# Side-chain edits to a minibinder for a DUF6705 family protein

## The target and its site

The target was a DUF6705 family protein from Mucilaginibacter, possibly a single domain of it.

Target sequence: MKNLLTILLIIVALSNAKAQRMLSGGHHVSQSELHKFEGKWTYADDSTRLTIELRNDKVHVKRGTDDFYIDLIQGDYALVKSGKIIHSSSGKDTTITSGSFDSDDKNRRTIHFIFADEGRQSKRCNVIFELLAGGPNKAHWVLTNTEHIVVGNEHYDPTFSVPTNMILTKVN

Starting design, an 84-residue helical minibinder: DDEDDEDFEDYAIKKAAQQYLFSLNFDPDDEETKENLQVLVNFFMKSGKKEVLEELLEFLYELIEESGDEELQEIYEKILKKLQ

The predicted pose of the binder on its target:
């Protein structure tokens, strides 16, 4: 037998507490353990050098009446191919965004983030970035296309300007 | 002003909510985590992201079945009512 009054009281109580907090400049949803991913990471082979720099940023989410902060990994990359600079980091661009933990990894060694492939018209790609236990400061990068691919457009390029499977080494 | 950027941010926020849910399986008395989870759930309820809420319900159902946690059950019932 359902108790509508009990349900309404729960909804009102939860809504009032959260609404007041969000209107006052926001609750900070902390993910401090993301600090493990911070720093500069480098990959190199015979023709390619890729460097990424990751930060645990306090991202402001402000949409309608929502006004809160959440820790997310953000960053940028630099790419050199055959001695030629293809992309370099900029203080104004954030080409790596929305980095958050894998939802069921209790050891918190894996994040997912969005990578804007500047060599492919800034298409947004998914990266799984996993800290490896087999070496100090090593991580595995796996790059794939996202589910947000625009369908029915002959301009779509499913390829990438960076390697899709790499082991990077932390240098900072 | 790019809707795709908001969708990717929402995906990351969803992953954070699911990670908080997962961590409560190991530390069910973590009140800060429950507070953070409620903030994120409320965000998706206000924005009307029904597919996200449905995914959270599936994850919640498994956790409640194992733990019997009353606060998680309240969150579950709130989401379920929103989806109806």
């Amino acid at each position: 037998m359902k108790n509508l009054l009990t349900i309404l009281l729960i909804i009102v109580a939860l809504s009032n507490a959260k609404a007041q907090r969000m209107l006052s400049g926001g609750h900070h949803v902390s993910q401090s353990e993301l600090h493990k991913f911070e720093g500069k990471w480098t990959y190199a082979d015979d023709s390619t050098r890729l460097t990424i720099e990751l930060r645990n940023d306090k991202v402001h989410v402000k949409r309608g009446t929502d006004d809160f902060y959440i820790d997310l990994i953000q960053g940028d990359y630099a790419l050199v191919k055959s001695g030629k600079i293809i992309h370099s980091s900029s203080g104004k661009d954030t080409t790596i965004t929305s980095g958050s933990f894998d939802s069921d990894d209790k050891n918190r060694r894996t994040i997912h983030f969005i990578f804007a492939d500047e060599g492919r018209q800034s298409k947004r790609c998914n990266v799984i970035f996993e800290l490896l236990a087999g070496g100090p400061n090593k991580a595995h990068w796996v790059l794939t296309n996202t589910e947000h691919i625009v369908v029915g457009n002959e301009h779509y390029d499913p390829t990438f300007s960076v390697p899709t499977n790499m082991i990077l080494t932390k240098v900072n | 002003d790019d809707e795709d950027d908001e969708d990717f941010e929402d995906y990351a926020i969803k992953k954070a909510a699911q990670q908080y849910l997962f961590s409560l399986n190991f530390d069910p008395d973590d009140e800060e985590t429950k507070e953070n989870l409620q903030v994120l759930v409320n965000f998706f309820m206000k924005s009307g992201k029904k597919e996200v809420l449905e995914e959270l319900l599936e994850f919640l159902y498994e956790l409640i079945e194992e733990s019997g946690d009353e606060e998680l059950q309240e969150i579950y019932e709130k989401i379920l009512k929103k989806l109806q």

The target's site combined nonpolar strand residues (V61, F68, L72, I114) with charged ones (R63, D66, R124), bordered by loops around H27 and S103. The binder met it with helices 1 and 2. All structures and outcomes described here were computed rather than measured. Each trial edited the binder and was compared with the incumbent, the best design up to that point.

## The helix faces against the strands

Trial 1 changed K to H at position 15 and L to R at position 40. K15 had only grazed target S100 to S103 and H112, while L40 had rested on V29 and F68. In silico, the pair looked like a large downgrade, and no reliable pose emerged. Placing a charge against nonpolar residues was probably costly, although the two effects could not be separated.

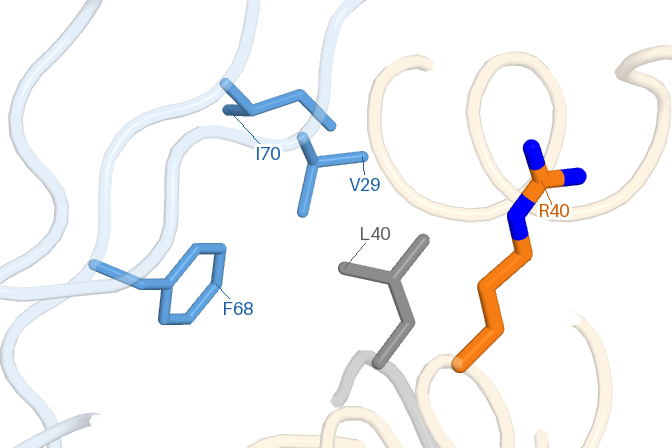
The edit L to R at position 40, overlaid on the incumbent's pose near target V29, F68 and I70, with the old side chain gray, the new one orange and target residues blue. Here and below, any dashes link polar atoms that lie close in one sampled model; only those that persist from model to model count as bonds in the text.

Trial 2 changed F to M at position 8 and V to I at position 39. F8 had lain against target I114, R124, T146 and H148, and V39 against H27, V29 and F68. Relative to the incumbent, the predicted association weakened. M8 retained only I114 and R124, while I39 gave up F68 and reached A19, M22 and L23. Either the missing ring or the redirected packing on helix 2 could have been responsible.

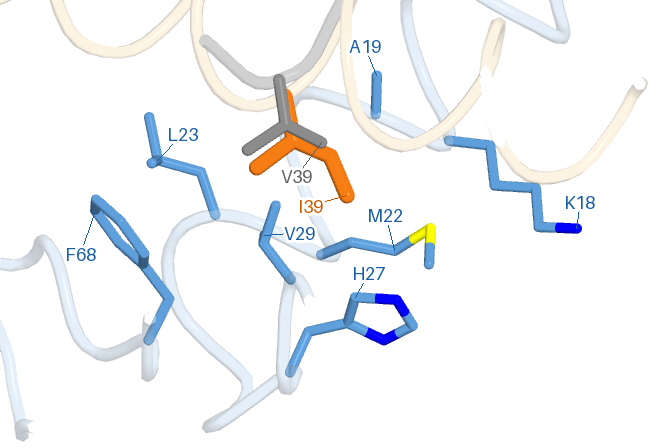
V to I at position 39, among target A19, M22, L23, H27, V29 and F68.

Trial 3 changed K to F at position 15, where the lysine had skirted the target's S100 to S103 stretch. The prediction flagged a large loss of affinity and gave no dependable pose. Both rings tried here, histidine and phenylalanine, had now appeared in much poorer designs, suggesting that this largely polar spot suited a flexible chain better.

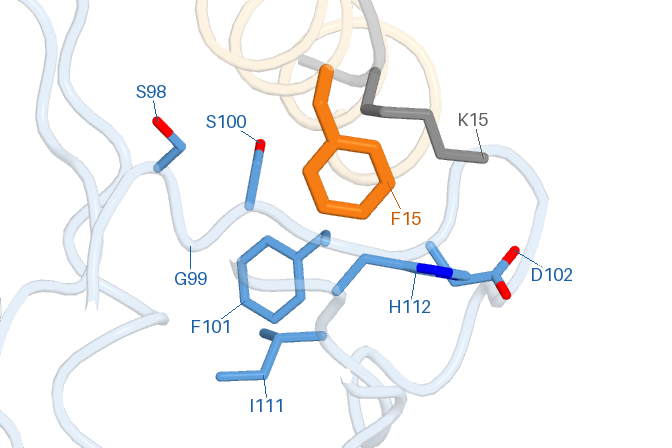
K to F at position 15, overlaid on the incumbent's pose beside target S100, F101, D102 and H112.

Trial 4 changed I to V at position 13, which had packed against target V61. The computed result was a large downgrade. The binder adopted a different pose, with V13 against S100. The loss of a single methylene group may have loosened a close nonpolar fit.

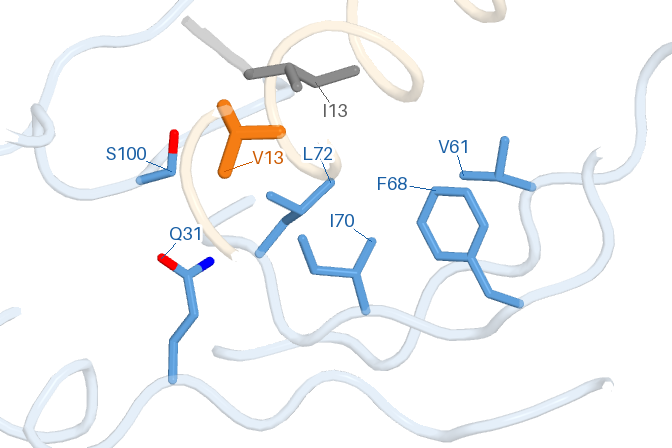
I to V at position 13, with target V61, F68, I70, L72 and S100.

## The H27 loop and the flanking contacts

Trial 5 changed N to H at position 36, on helix 2. The asparagine had hydrogen-bonded to target H27 and leaned on V29. Predicted association fell far below the incumbent's, and the binder could not be placed with confidence. Histidine can also form hydrogen bonds, but its larger ring probably could not reproduce the amide's geometry.

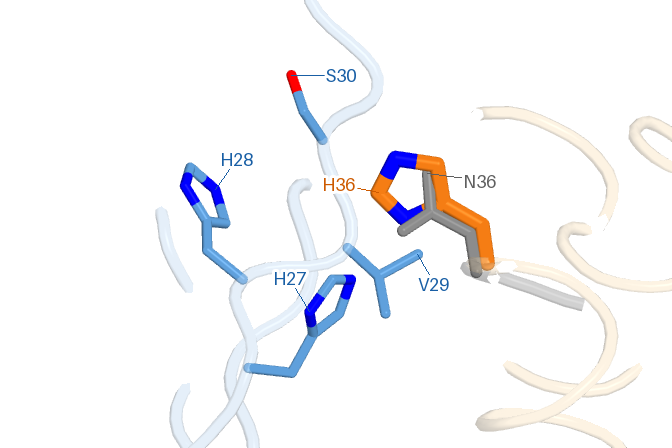
N to H at position 36, overlaid on the incumbent's pose along target H27 to S30.

Trial 6 changed F to Y at position 22 and N to D at position 36. F22 had lain along target D104, D105 and K106, and N36 against H27 and V29. The model flagged a large affinity loss. In a different pose, Y22 met R63 and D36 only brushed R124. Aspartate preserves asparagine's shape but adds a charge and lacks its hydrogen-bond donor, which may have mattered, as may the new hydroxyl on Y22.

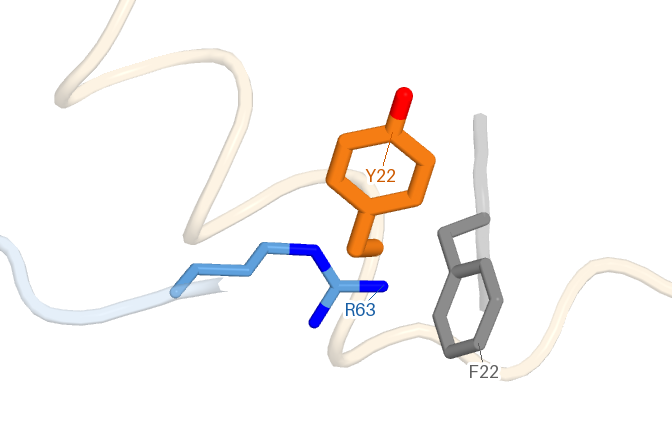
F to Y at position 22 near target R63, with the old binder laid onto the variant's pose.

Trial 7 changed I to L at position 13 and K to R at position 46. I13 had contacted target V61, and K46 had made a hydrogen bond to T65 and a salt bridge to D66. In silico, this was a large downgrade, with no trustworthy pose. Arginine conserved the charge, so suspicion fell more on leucine, which branches differently from isoleucine, though neither edit was tested alone.

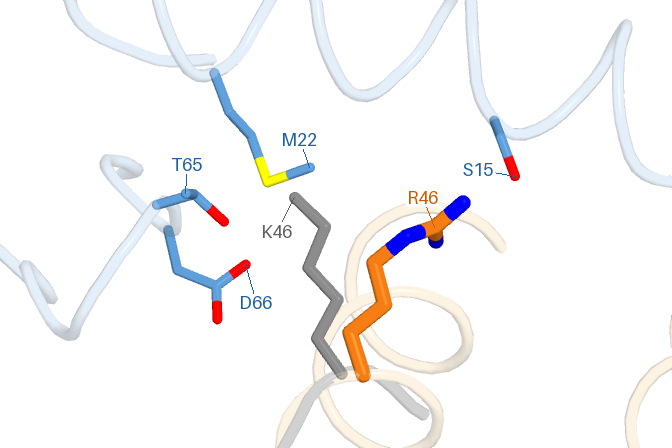
K to R at position 46, overlaid on the incumbent's pose near target M22, T65 and D66.

## The patches around F68 and I114

Trial 8 changed L to Y at position 40, which had sat on target V29 and F68. Compared with the incumbent, modelled binding was much weaker, and no convincing pose was found. Tyrosine, like the arginine tried earlier, is longer than leucine and has a polar tip, so the space probably suited a compact nonpolar group.

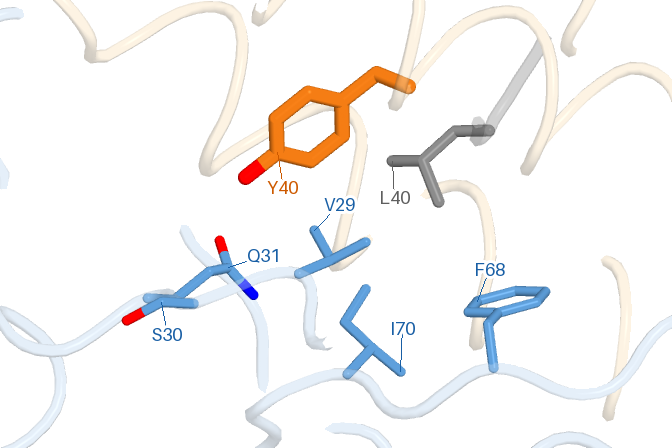
L to Y at position 40, overlaid on the incumbent's pose beside target V29, Q31, F68 and I70.

Trial 9 changed F to S at position 8, whose ring had covered target I114, R124, T146 and H148. A large loss of affinity was predicted. S8 made only glancing contact with R124, and the binder shifted. Its I13 gained target V59 and its Y20 gained Q31, but E9 lost the salt bridge to R63, A12 left S98, and F22 left D104. The ring therefore seemed to hold helix 1 in place, a task for which serine was too small.

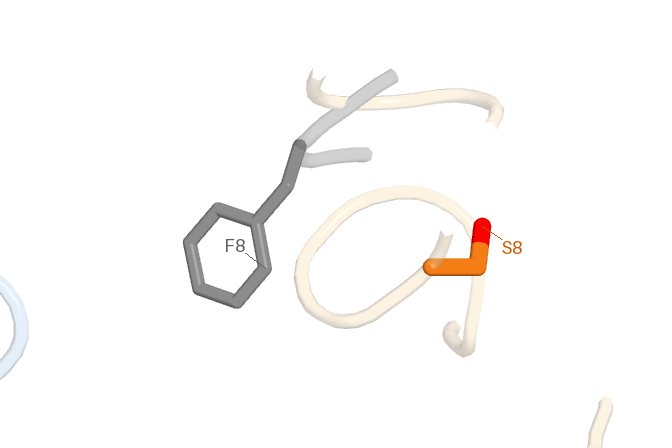
F to S at position 8, with the old binder laid onto the variant's pose and no target residue near enough to draw.

Trial 10 changed F to L at both positions 22 and 43. F22 had bordered target D104 to K106, while F43 had spanned V61, R63, D66 and F68. The calculation pointed to a large downgrade and left the pose uncertain. Leucine is hydrophobic but lacks a broad, flat face, which one or both sites may have needed.

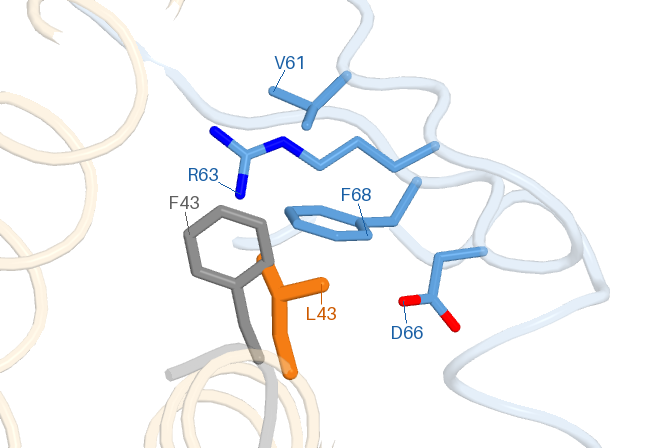
F to L at position 43, with target V61, R63, D66 and F68.

## The polar side of helix 2

Trial 11 changed N to S at position 36 and N to Y at position 42. N36 had supplied the hydrogen bond to target H27, whereas N42 had no persistent target contact. Predicted association was far weaker than the incumbent's, without a credible pose. Serine may have been too short to replace the amide, although a cost from the tyrosine could not be excluded.

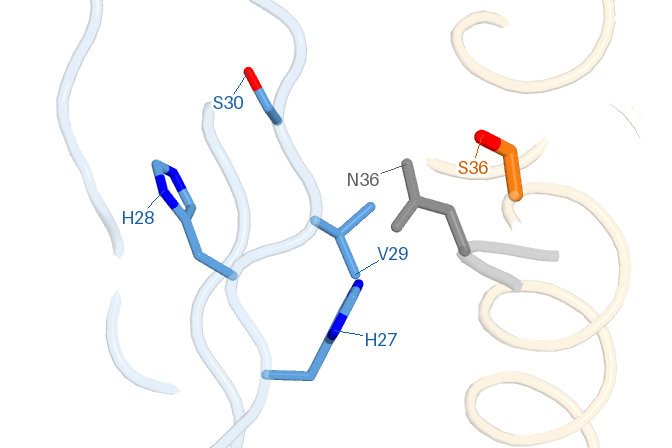
N to S at position 36, overlaid on the incumbent's pose along target H27 to S30.

Trial 12 changed K to R at position 46 and K to E at position 81. K46 had engaged target T65 and D66, and K81, on helix 4, had made no lasting contact. The prediction flagged an affinity gain, and this design became the incumbent, carrying both edits forward. R46 kept the D66 salt bridge and packed on L23, no longer bonding to T65, while E81 still had no steady partner. Arginine's broader charged group may have suited this edge, but an indirect effect of E81 remained possible. The result also strengthened the suspicion that leucine had caused the loss in trial 7.

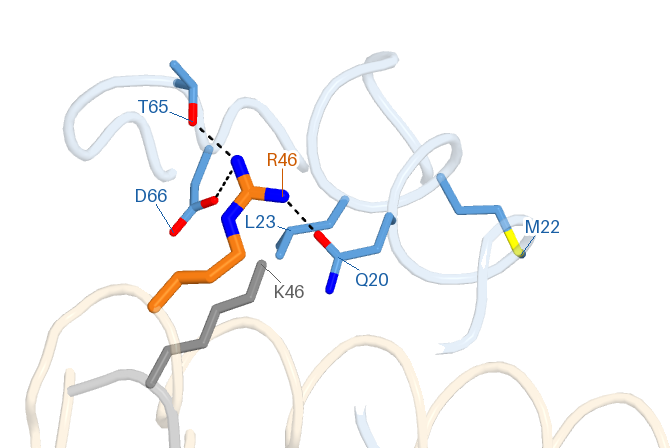
K to R at position 46, with target M22, L23, T65 and D66.

## Helix 1 and the S98 to R108 segment

Trial 13 changed Q to N at position 19. In the incumbent, the glutamine had only skimmed target D102 to D105 and R108. In silico, the edit looked like an upgrade, and it was retained in the new incumbent. N19 packed against F101 and hydrogen-bonded to R108. The shorter, less flexible chain probably held the amide where it could accept that bond.

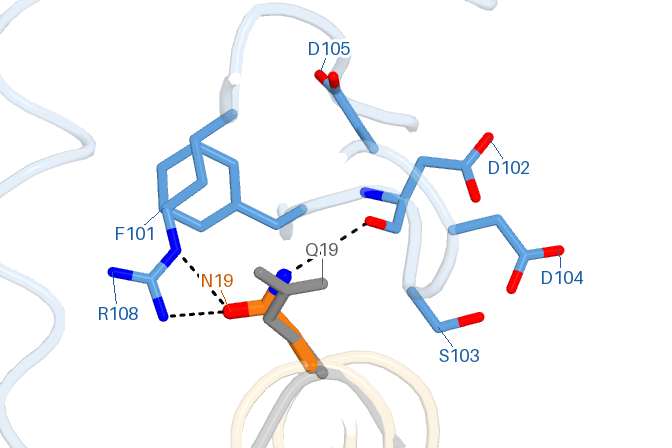
Q to N at position 19, with target F101, D102 to D105 and R108.

Trial 14 changed Q to F at position 18 and N to D at position 36. Q18 had rested on target S103, and N36 still engaged H27 and V29. Relative to the incumbent, computed binding weakened greatly, and no pose could be trusted. Aspartate at 36 had now accompanied two large losses, which implicated it without clearing the phenylalanine placed beside a polar loop.

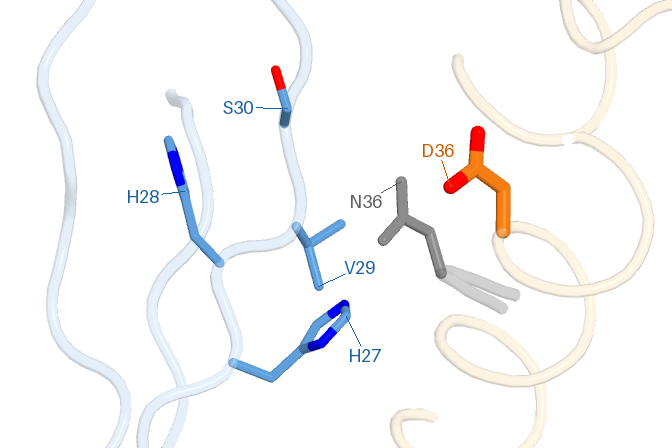
N to D at position 36, overlaid on the incumbent's pose along target H27 to S30.

Trial 15 changed F to Y at position 8 and A to L at position 12. F8 had occupied the target's I114 patch, and A12 had packed on L72 and S98, its backbone hydrogen-bonded to S100. The model flagged a large affinity loss. In a shifted pose, Y8 bonded to T97 and L12 kept only L72. The binder's D5, Q18 and N19 lost their contacts with R124, S103 and R108, respectively. Added bulk at either position may have displaced the helix.

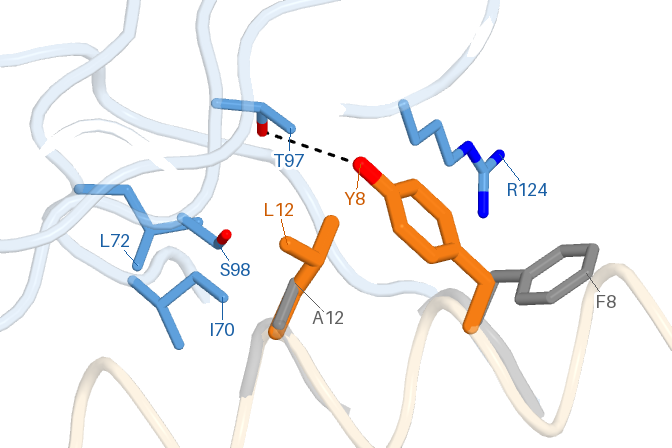
F to Y at position 8 and A to L at position 12, with the old binder laid onto the variant's pose near target I70, L72, T97, S98 and R124.

## What the target wants from a binder

The best design came from trial 13 and carried N19, R46 and E81. Its interface was modelled with confidence, and it was predicted to bind far better than the starting design.

Final design: DDEDDEDFEDYAIKKAAQNYLFSLNFDPDDEETKENLQVLVNFFMRSGKKEVLEELLEFLYELIEESGDEELQEIYEKILEKLQ

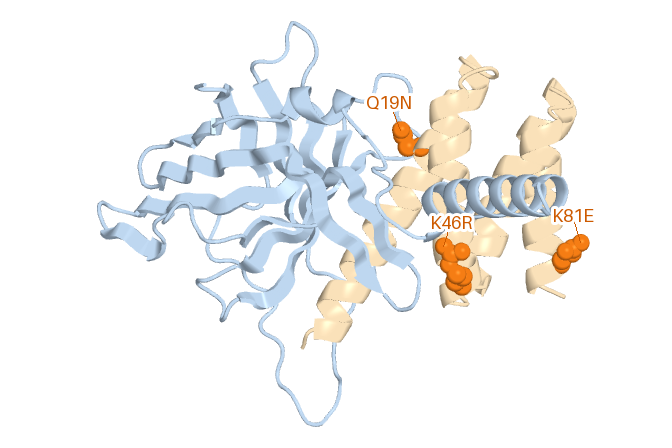
The whole final complex, with the target pale blue, the binder pale orange and the side chains that differ from the start as orange spheres.

The predictions favored a closely fitted nonpolar core: phenylalanine at binder position 8 over target I114, leucine at 40 on V29 and F68, and isoleucine at 13, although its V61 contact was not evident in the final model. Alanine at 12, valine at 39 and phenylalanine at 22 and 43 also appeared worth keeping, but were altered only in paired edits.

Around this core, the predictions favored asparagine at 36 for target H27, asparagine at 19 for R108, and a positive residue at 46 for D66. The binder's D5 paired with R124, E9 and D10 paired with R63, and Y20 lay on V29, though none was varied. The changes to avoid were a ring at 15, a small residue at 8, long polar-tipped chains at 40, and replacement of the amide at 36. Both predicted gains involved conservative changes to polar contacts, with the nonpolar core left intact.